# An antibody Fv against a GIY-YIG nuclease family protein

The starting design was an antibody Fv modelled against a strand surface and adjoining loop of a GIY-YIG nuclease family protein from Bacteroidota. All structures and effects described here came from computation, not from experiment.

Target: MEHYYVYIIQSEVDGSFYKGFTTDYLKRLAAHNAGLFTYTSRKIPWKLVYVEELPSTKEALQKEWM

Starting Fv: VH: EVKLVESGGGLVKPGGSLKLSCAASGFDLDDYRMSWVRQTADKRLEWVASIIVDILIYYSGSVKGRFTISRDIARNILYLQMSSLRSEDTAMYYCARITSGIIPEHYWGQGTLVTVSA VL: DVVVTQTPLSLPVSLGDQASISCRSSQSVDPSNINNTLEWYLQKPGQSPKLLIYKVSNRASGVPDRFSGSGSGTDFTLKISRVEAEDLGVYYCFQQTLTQLTFGGGTKLEIK

Structure prediction before any mutation:
């Protein structure tokens, strides 16, 4: 069974936050810190500050849009 | 330029309700932790509530269950809905962006006064 | 919950004196953790609080070098080496974590 997570990362440059959704939040954090995403690449490094497992893929998509 | 402007304060009776607003400019509210902090007449500062994105919401024990922090991202406005007000809620209410302790840029509004008395 | 205790509550001084304000927290501080830090604020009459010291010992922009912060663990100190008239007001010790913002009770610095 595939598990989905909402996660929140915080920039160590300016303290700002980014919310995302993923099946592997540690791999996703590493990708942010490797500069693979436009919005987060300007504020590297990022620290993981929150993770919550979501009950379904549908709910994961709803939280991302909200 | 970062600016925070609170409004909506006033005189209200115990048990009443009031909704405070904070208009933010110069940054996107969705990017930062936003907080309400109040100051009583004896100059004590007390944290009230904080919100990070739409998920992480924290309240002080003194207001939990009575106050609700929220925001309108499209208008860039932070709110504090206050209910079941008590005399000890009388204070100057500040909207603040207090992001992290390694960043020296913290921003406070000028405050809005809430008075709760019979 | 985090509790921050600040002493003294009132600190009368003469201009030119050294002043020292103590802060104790119930939660140990790690200044390298962006979500567990200790700061100092000054509030002058009619103004919002202004940041003086962040990360225990770093002066905020424009803060004179006569202000210094020190300490570790649960015990912290703000020192003013030579008090000037512009330094008068209420000083607050402040600890922030991701989930809680906690202020000390304040210290009023005033002229004898």
């Amino acid at each position: 069974m595939e598990h989905y997570y909402v996660y929140i990362i915080q920039s160590e440059v300016d303290g700002s936050f980014y919310k995302g959704f993923t099946t592997d939040y540690l791999k996703r954090l590493a990708a942010h810190n490797a500069g693979l995403f436009t919005y987060t690449s300007r504020k590297i490094p990022w620290k993981l500050v929150y993770v919550e497992e979501l009950p379904s893929t549908k709910e994961a998509l709803q939280k991302e849009w909200m | 330029e970062v600016k925070l402007v609170e409004s909506g304060g006033g005189l209200v009776k115990p048990g009443g309700s009031l909704k405070l607003s904070c208009a933010a400019s110069g940054f996107d509210l969705d990017d930062y932790r936003m907080s309400w902090v109040r100051q009583t007449a004896d100059k004590r500062l007390e944290w009230v509530a904080s919100i990070i994105v739409d998920i992480l919401i924290y309240y002080s024990g003194s207001v939990k269950g009575r106050f609700t922090i929220s925001r309108d991202i499209a208008r860039n406005i932070l709110y504090l809905q206050m209910s079941s007000l008590r005399s000890e809620d009388t204070a100057m209410y500040y909207c603040a962006r207090i992001t992290s302790g390694i960043i020296p840029e913290h921003y406070w509004g000028q405050g809005t006064l809430v008075t709760v008395s019979a | 919950d985090v509790v921050v205790t600040q002493t003294p509550l009132s600190l009368p001084v003469s201009l030119g004196d050294q002043a020292s304000i103590s802060c104790r927290s119930s939660q140990s501080v790690d200044p390298s953790n962006i979500n567990n830090t200790l700061e100092w604020y000054l509030q002058k009459p009619g103004q919002s609080p202004k940041l003086l010291i962040y990360k225990v010992s770093n002066r905020a922009s424009g803060v004179p070098d006569r202000f210094s912060g020190s300490g570790s663990g649960t015990d912290f100190t703000l020192k003013i080496s030579r008090v000037e008239a512009e330094d008068l007001g209420v000083y607050y010790c402040f600890q922030q974590t991701l989930t809680q913002l906690t202020f000390g009770g304040g210290t009023k610095l005033e002229i004898k």

HC and LC mark the antibody's heavy and light chains, each numbered sequentially; residues without a prefix belong to the target.

CDR-H2 lay across the strands. HC Ile52 rested on Phe17, HC Val53, Ile55 and Leu56 together covered Val6, Ile8, Lys19 and Tyr50, and HC Asp54 formed a salt bridge with Lys19. HC Asp31 hydrogen-bonded to Phe17 backbone to backbone, while CDR-H3 followed the loop from Glu12 to Gly15. CDR-L1 hydrogen-bonded to Gln10 and Lys47, and LC Leu98 also met Phe17. Each round was compared with the template, the best design up to that point.

## The Glu12 loop and the strand surface

In round 1, HC I102L was predicted to be harmless. The isoleucine had leaned against Glu12, whereas leucine only grazed it, suggesting that this contact contributed little. The template was unchanged.

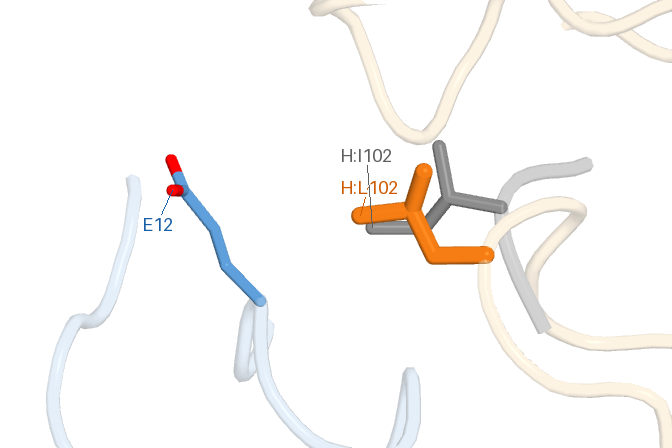
HC I102L is shown beside Glu12, with the old side chain gray, the new one orange and the target blue. These views use one predicted model apiece and draw its polar contacts as dashes; some don't hold up in repeat predictions, and the text doesn't count them.

Round 2 combined HC Y32F, HC I55V and LC I34P, and ranked level with the template, which was kept. HC Phe32 extended the tyrosine's Ser16 contact to Asp14 and Gly15, and HC Val55 exchanged Val6 for Ile8. LC Pro34 gave up Gln10 and Glu12 and just brushed Lys47. Gains and losses may have cancelled.

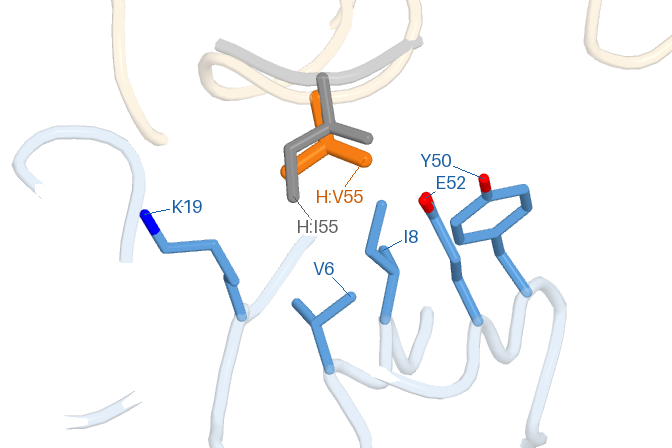
HC I55V is shown with Val6, Ile8, Lys19 and Tyr50.

## Around Phe17 and Lys19

HC Y32L, HC I52W and HC D54Q, in round 3, were predicted to be severely damaging. The complex could not be modelled reliably, leaving nothing to compare with the former Ser16, Phe17 and Lys19 contacts. Tryptophan's bulk was a plausible cause, but the substitutions could not be separated.

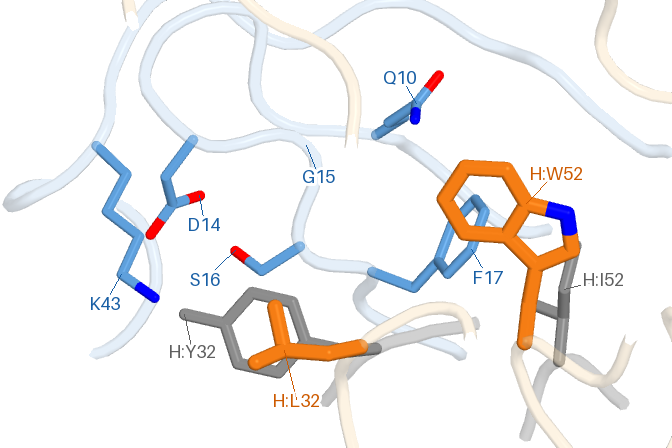
HC Y32L and HC I52W are shown near Asp14, Gly15, Ser16 and Phe17.

With HC D54F, LC N33Q and LC L98P, round 4 came out behind in the prediction. HC Phe54 replaced the salt bridge with nonpolar contacts to Lys19 and Trp65. LC Gln33 lost the Lys47 hydrogen bond and LC Pro98 lost Phe17. Any of these changes could have contributed.

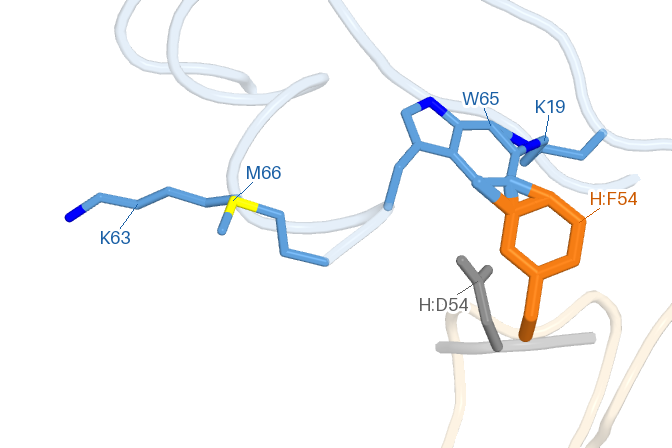
HC D54F is shown with Lys19, Lys63, Trp65 and Met66.

Round 5 made LC L98V alone, and it ranked worse. Leucine had reached Phe17, but valine, a carbon shorter, had no stable partner on the target. The position seemed to need leucine's length or shape.

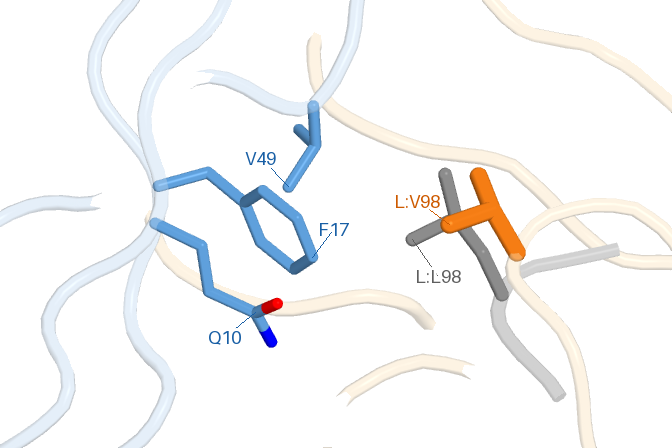
LC L98V is shown with Gln10, Phe17 and Val49.

In round 6, HC I52Y was predicted to be very harmful. Where isoleucine had sat against Phe17, tyrosine left the Fv without a dependable placement, probably because the ring did not fit.

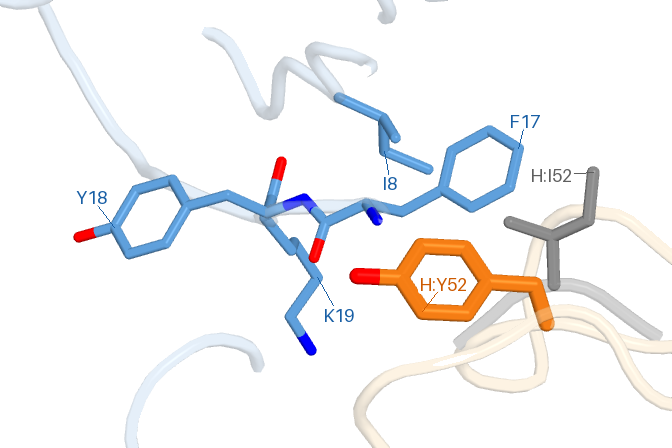
HC I52Y is shown with Ile8, Phe17, Tyr18 and Lys19.

HC I52F, in round 7, also ranked far worse. Phenylalanine kept the Phe17 contact, but the HC Asp54 salt bridge disappeared and the HC Thr99 backbone gained a hydrogen bond to Gln10. Since omitting the hydroxyl did not rescue the design, ring bulk was the likelier problem.

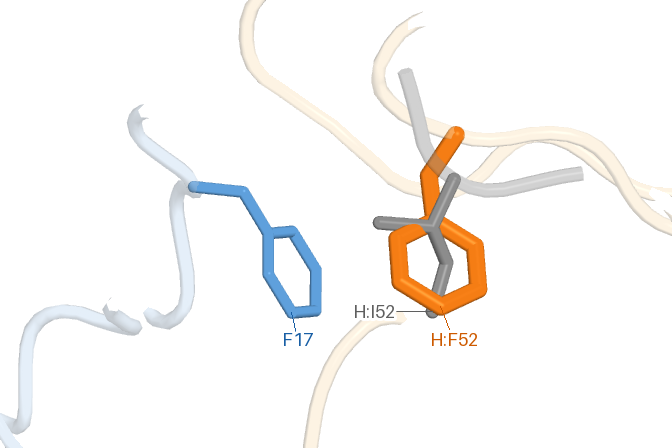
HC I52F is shown beside Phe17.

## CDR-H3 and the Ile8–Lys19 patch

Round 8, HC I102H, was predicted to be advantageous and became the template. Histidine gave up the Glu12 contact and found no lasting replacement, while the HC Thr99 backbone hydrogen-bonded to Gln10. The benefit may have come from how the loop settled, though that bond had also appeared in round 7 and was not a sufficient explanation.

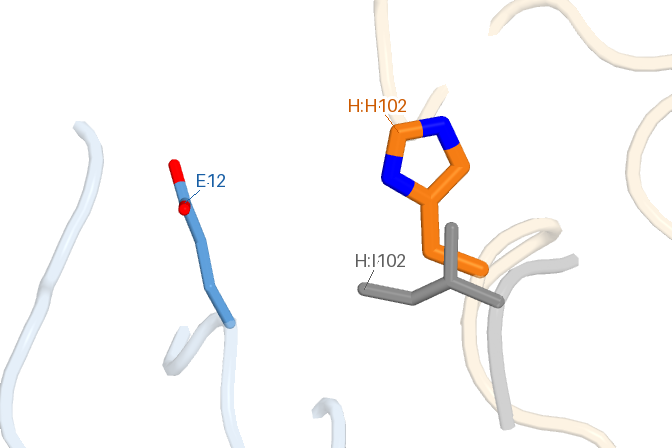
HC I102H is shown beside Glu12.

HC V53K came out ahead in the prediction in round 9 and was carried forward. Valine had touched Ile8 and Lys19; lysine kept both and added Phe17 and Tyr18. Its long, flexible hydrocarbon stem presumably suited this extended patch. The design improved despite losing the HC Asp54 salt bridge and the contact between HC Ile55 and Val6.

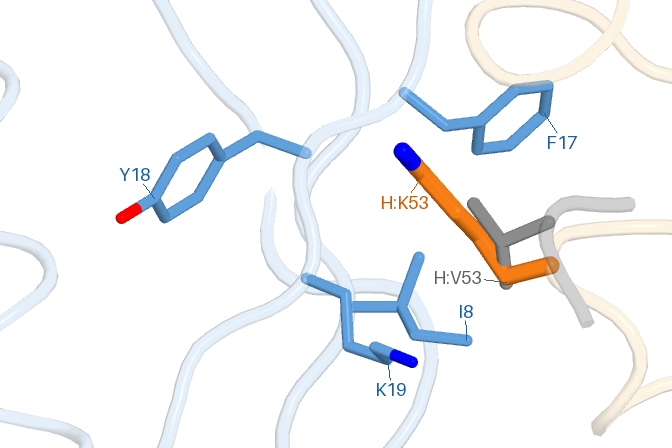
HC V53K is shown with Ile8, Phe17, Tyr18 and Lys19.

In round 10, HC K53I ranked worse. Isoleucine retained Phe17, Tyr18 and Lys19 but missed Ile8, while HC Ile55 lost Tyr50 and HC Ile103 lost Val13. A shorter, branched residue apparently could not span the patch, despite being more hydrophobic.

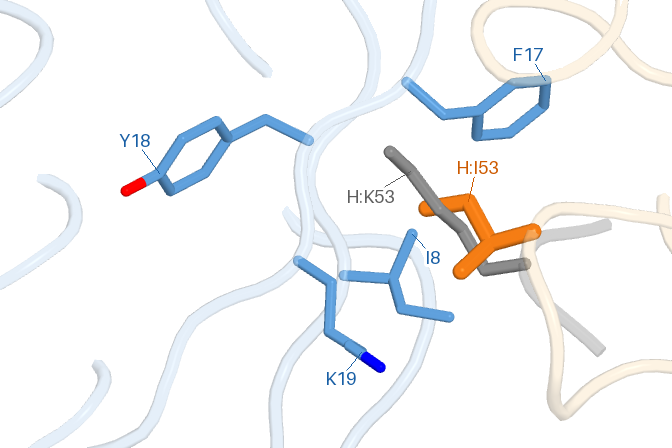
HC K53I is shown with Ile8, Phe17, Tyr18 and Lys19.

## CDR-H2 and the surrounding loops

HC Y32L, HC I52D and LC N35F, in round 11, fell far behind in the prediction, and no trustworthy complex emerged. In the template, HC Tyr32 had hydrogen-bonded to Asp14, HC Ile52 had met Phe17, and LC Asn35 had skimmed Gln10 and Val49. Placing a carboxylate against Phe17 was likely costly, although that was not tested alone.

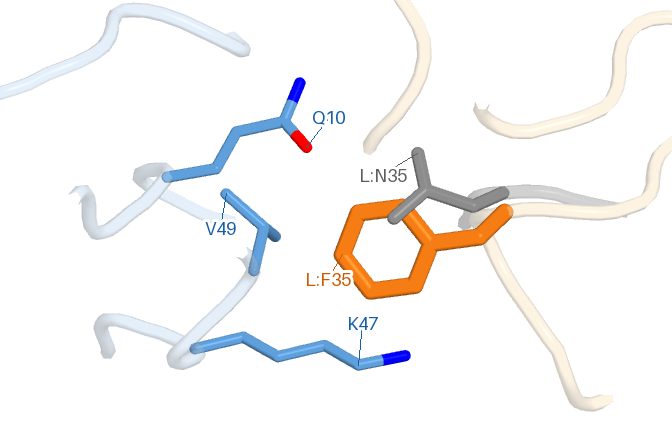
LC N35F is shown with Gln10, Lys47 and Val49, the variant laid onto the earlier design's pose.

Round 12, HC I55F, was predicted to be tolerated but was not adopted. The ring added Val6 to the isoleucine's contacts with Ile8, Lys19 and Tyr50. However, HC Lys53 lost Ile8 and LC Asn33 lost its bond to Lys47, perhaps offsetting the gain.

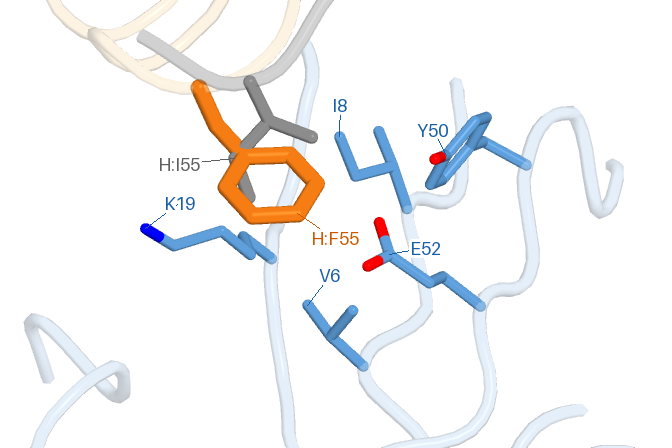
HC I55F is shown with Val6, Ile8, Lys19 and Tyr50.

In round 13, HC I52V made no real difference to the ranking, and isoleucine stayed. Valine still met Phe17, consistent with a site suited to compact aliphatic residues. HC Ile103 lost Val13 and LC Leu98 lost Phe17 without evident penalty, so losing Phe17 may not have fully explained round 5.

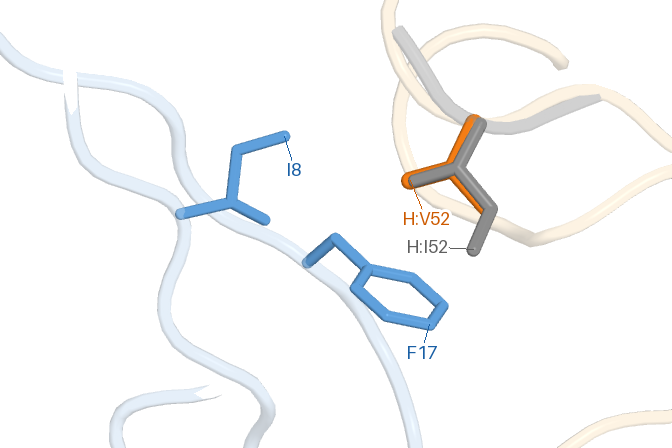
HC I52V is shown with Ile8 and Phe17.

HC H102L, LC V56A and LC T97N were together predicted to be harmless in round 14, leaving the template in place. None of these positions held a persistent target contact before or after, and only the contact between HC Ile103 and Val13 was lost.

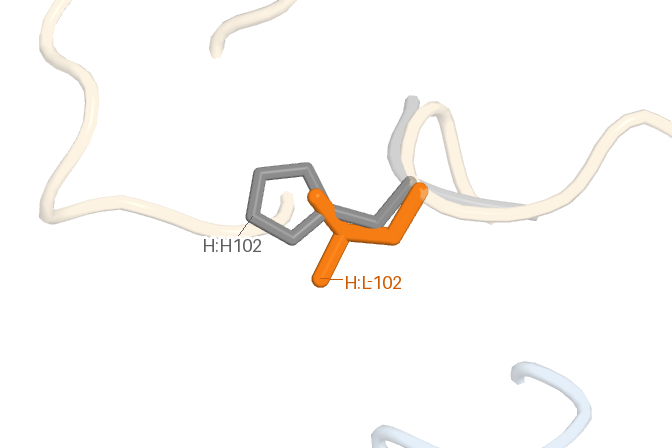
HC H102L is shown with no target residue close enough to be drawn.

Round 15, HC K53W, was predicted to be strongly damaging. Tryptophan kept only Lys19, abandoning Ile8, Phe17 and Tyr18, and HC Ile55 also came off Ile8. The rigid indole probably could not follow the surface as lysine had.

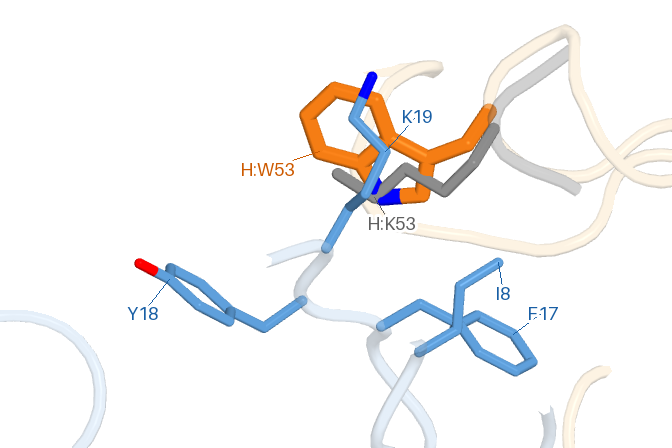
HC K53W is shown with Ile8, Phe17, Tyr18 and Lys19.

## The Gln10–Ser16 segment

In round 16, HC Y32M ranked about the same as the template and was not retained. Methionine kept Ser16 but lost Gly15 and the Asp14 hydrogen bond. HC Thr99 lost its bonds to Gln10 and Gly15, while LC Leu98 gained Val49. These polar contacts thus appeared dispensable.

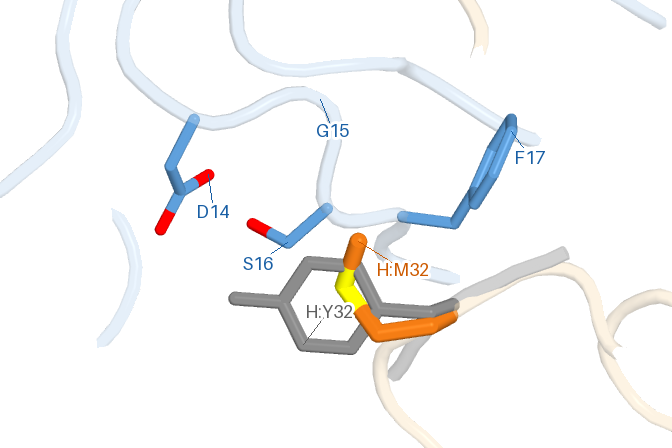
HC Y32M is shown with Asp14, Gly15, Ser16 and Phe17.

HC T99E, HC S100M and LC N35Y ranked far worse in round 17. HC Glu99 lost the threonine's bonds to Gln10 and Gly15 and merely brushed Asp14, and HC Met100, like the serine, made only glancing contacts. LC Tyr35 gained a hydrogen bond to Glu12 and rested against Lys47, but LC Asn33 lost Lys47 and LC Ile34 lost Gln10. Crowding or repulsion from Asp14 was plausible, though neither was isolated.

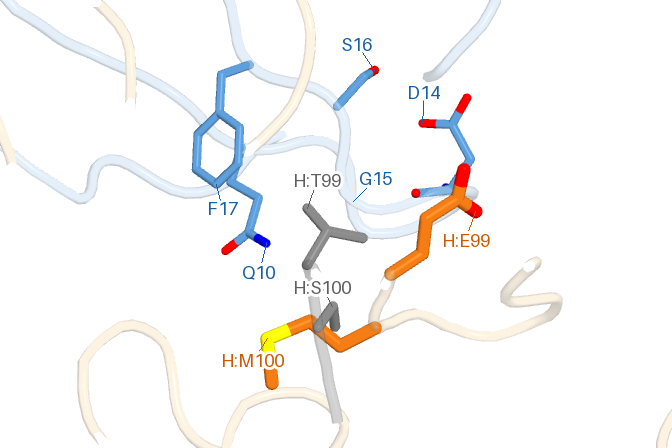
HC T99E and HC S100M are shown with Gln10, Asp14, Gly15, Ser16 and Phe17.

Round 18 joined HC L29F, HC H102L and LC Q100R, and was predicted to be helpful, becoming the template. Neither HC position 29 nor LC position 100 steadily touched the target before or after. Unlike the histidine, HC Leu102 made backbone-to-backbone hydrogen bonds with Glu12 and Val13, as HC Ser100 now did with Gly15 and HC Ile103 with Val13. HC Thr99 lost its bonds and HC Arg33 left Phe17. The new backbone pairing may explain the gain, but leucine had brought no benefit in rounds 1 and 14, so no single substitution could be credited.

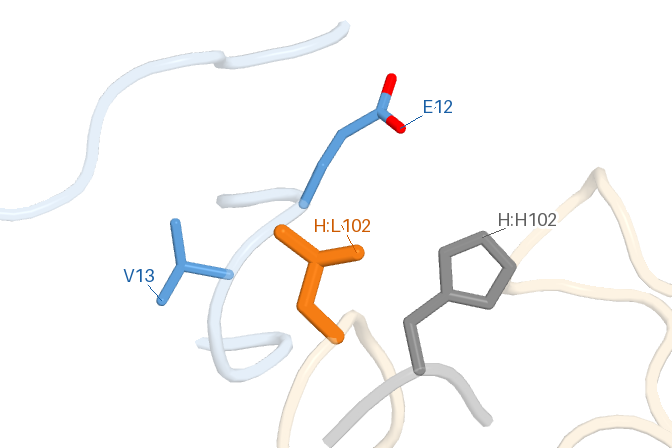
HC H102L is shown with Glu12 and Val13, the old binder laid onto the new pose.

## What the target wants from a binder

The best design came from round 18 and differed from the start by HC L29F, HC V53K, HC I102L and LC Q100R. It ranked far better than the starting Fv, with a confidently predicted interface.

Final Fv: VH: EVKLVESGGGLVKPGGSLKLSCAASGFDFDDYRMSWVRQTADKRLEWVASIIKDILIYYSGSVKGRFTISRDIARNILYLQMSSLRSEDTAMYYCARITSGLIPEHYWGQGTLVTVSA VL: DVVVTQTPLSLPVSLGDQASISCRSSQSVDPSNINNTLEWYLQKPGQSPKLLIYKVSNRASGVPDRFSGSGSGTDFTLKISRVEAEDLGVYYCFQQTLTRLTFGGGTKLEIK

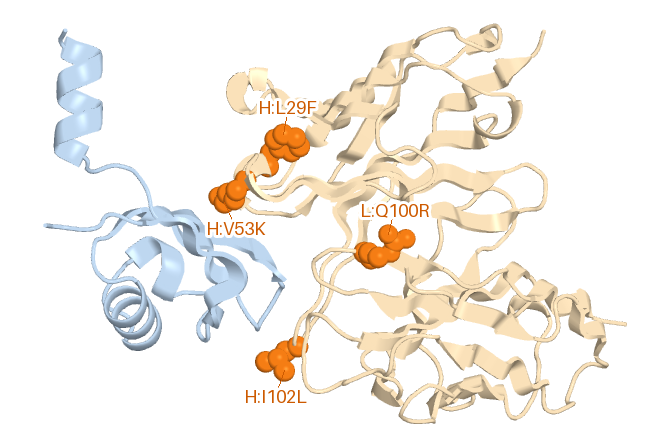
The final complex is shown with the target pale blue, the binder pale orange and the changed side chains as orange spheres.

The predictions favored close, mostly nonpolar coverage of Ile8, Phe17, Lys19 and Tyr50. That meant compact isoleucine or valine at HC position 52, long and flexible lysine at HC 53, and leucine over valine at LC 98. HC 55 accepted hydrophobic residues of varied size beside the unchanged HC Leu56, and the HC Asp54 salt bridge was not essential.

Around this core, the favored model paired the CDR-H3 backbone with Glu12, Val13 and Gly15, and the HC Asp31 backbone with Phe17. HC Tyr32 bonded to Asp14 and Lys43, although methionine had been tolerated there. LC Asn33 and Asn35 bonded to Lys47 and Gln10, and were replaced only in combinations that ranked worse.

The predictions argued most clearly against aromatic rings at HC 52 and tryptophan at HC 53. More tentatively, they disfavored aspartate facing Phe17 and larger side chains at HC 99, HC 100 and LC 35, all tried only in combination.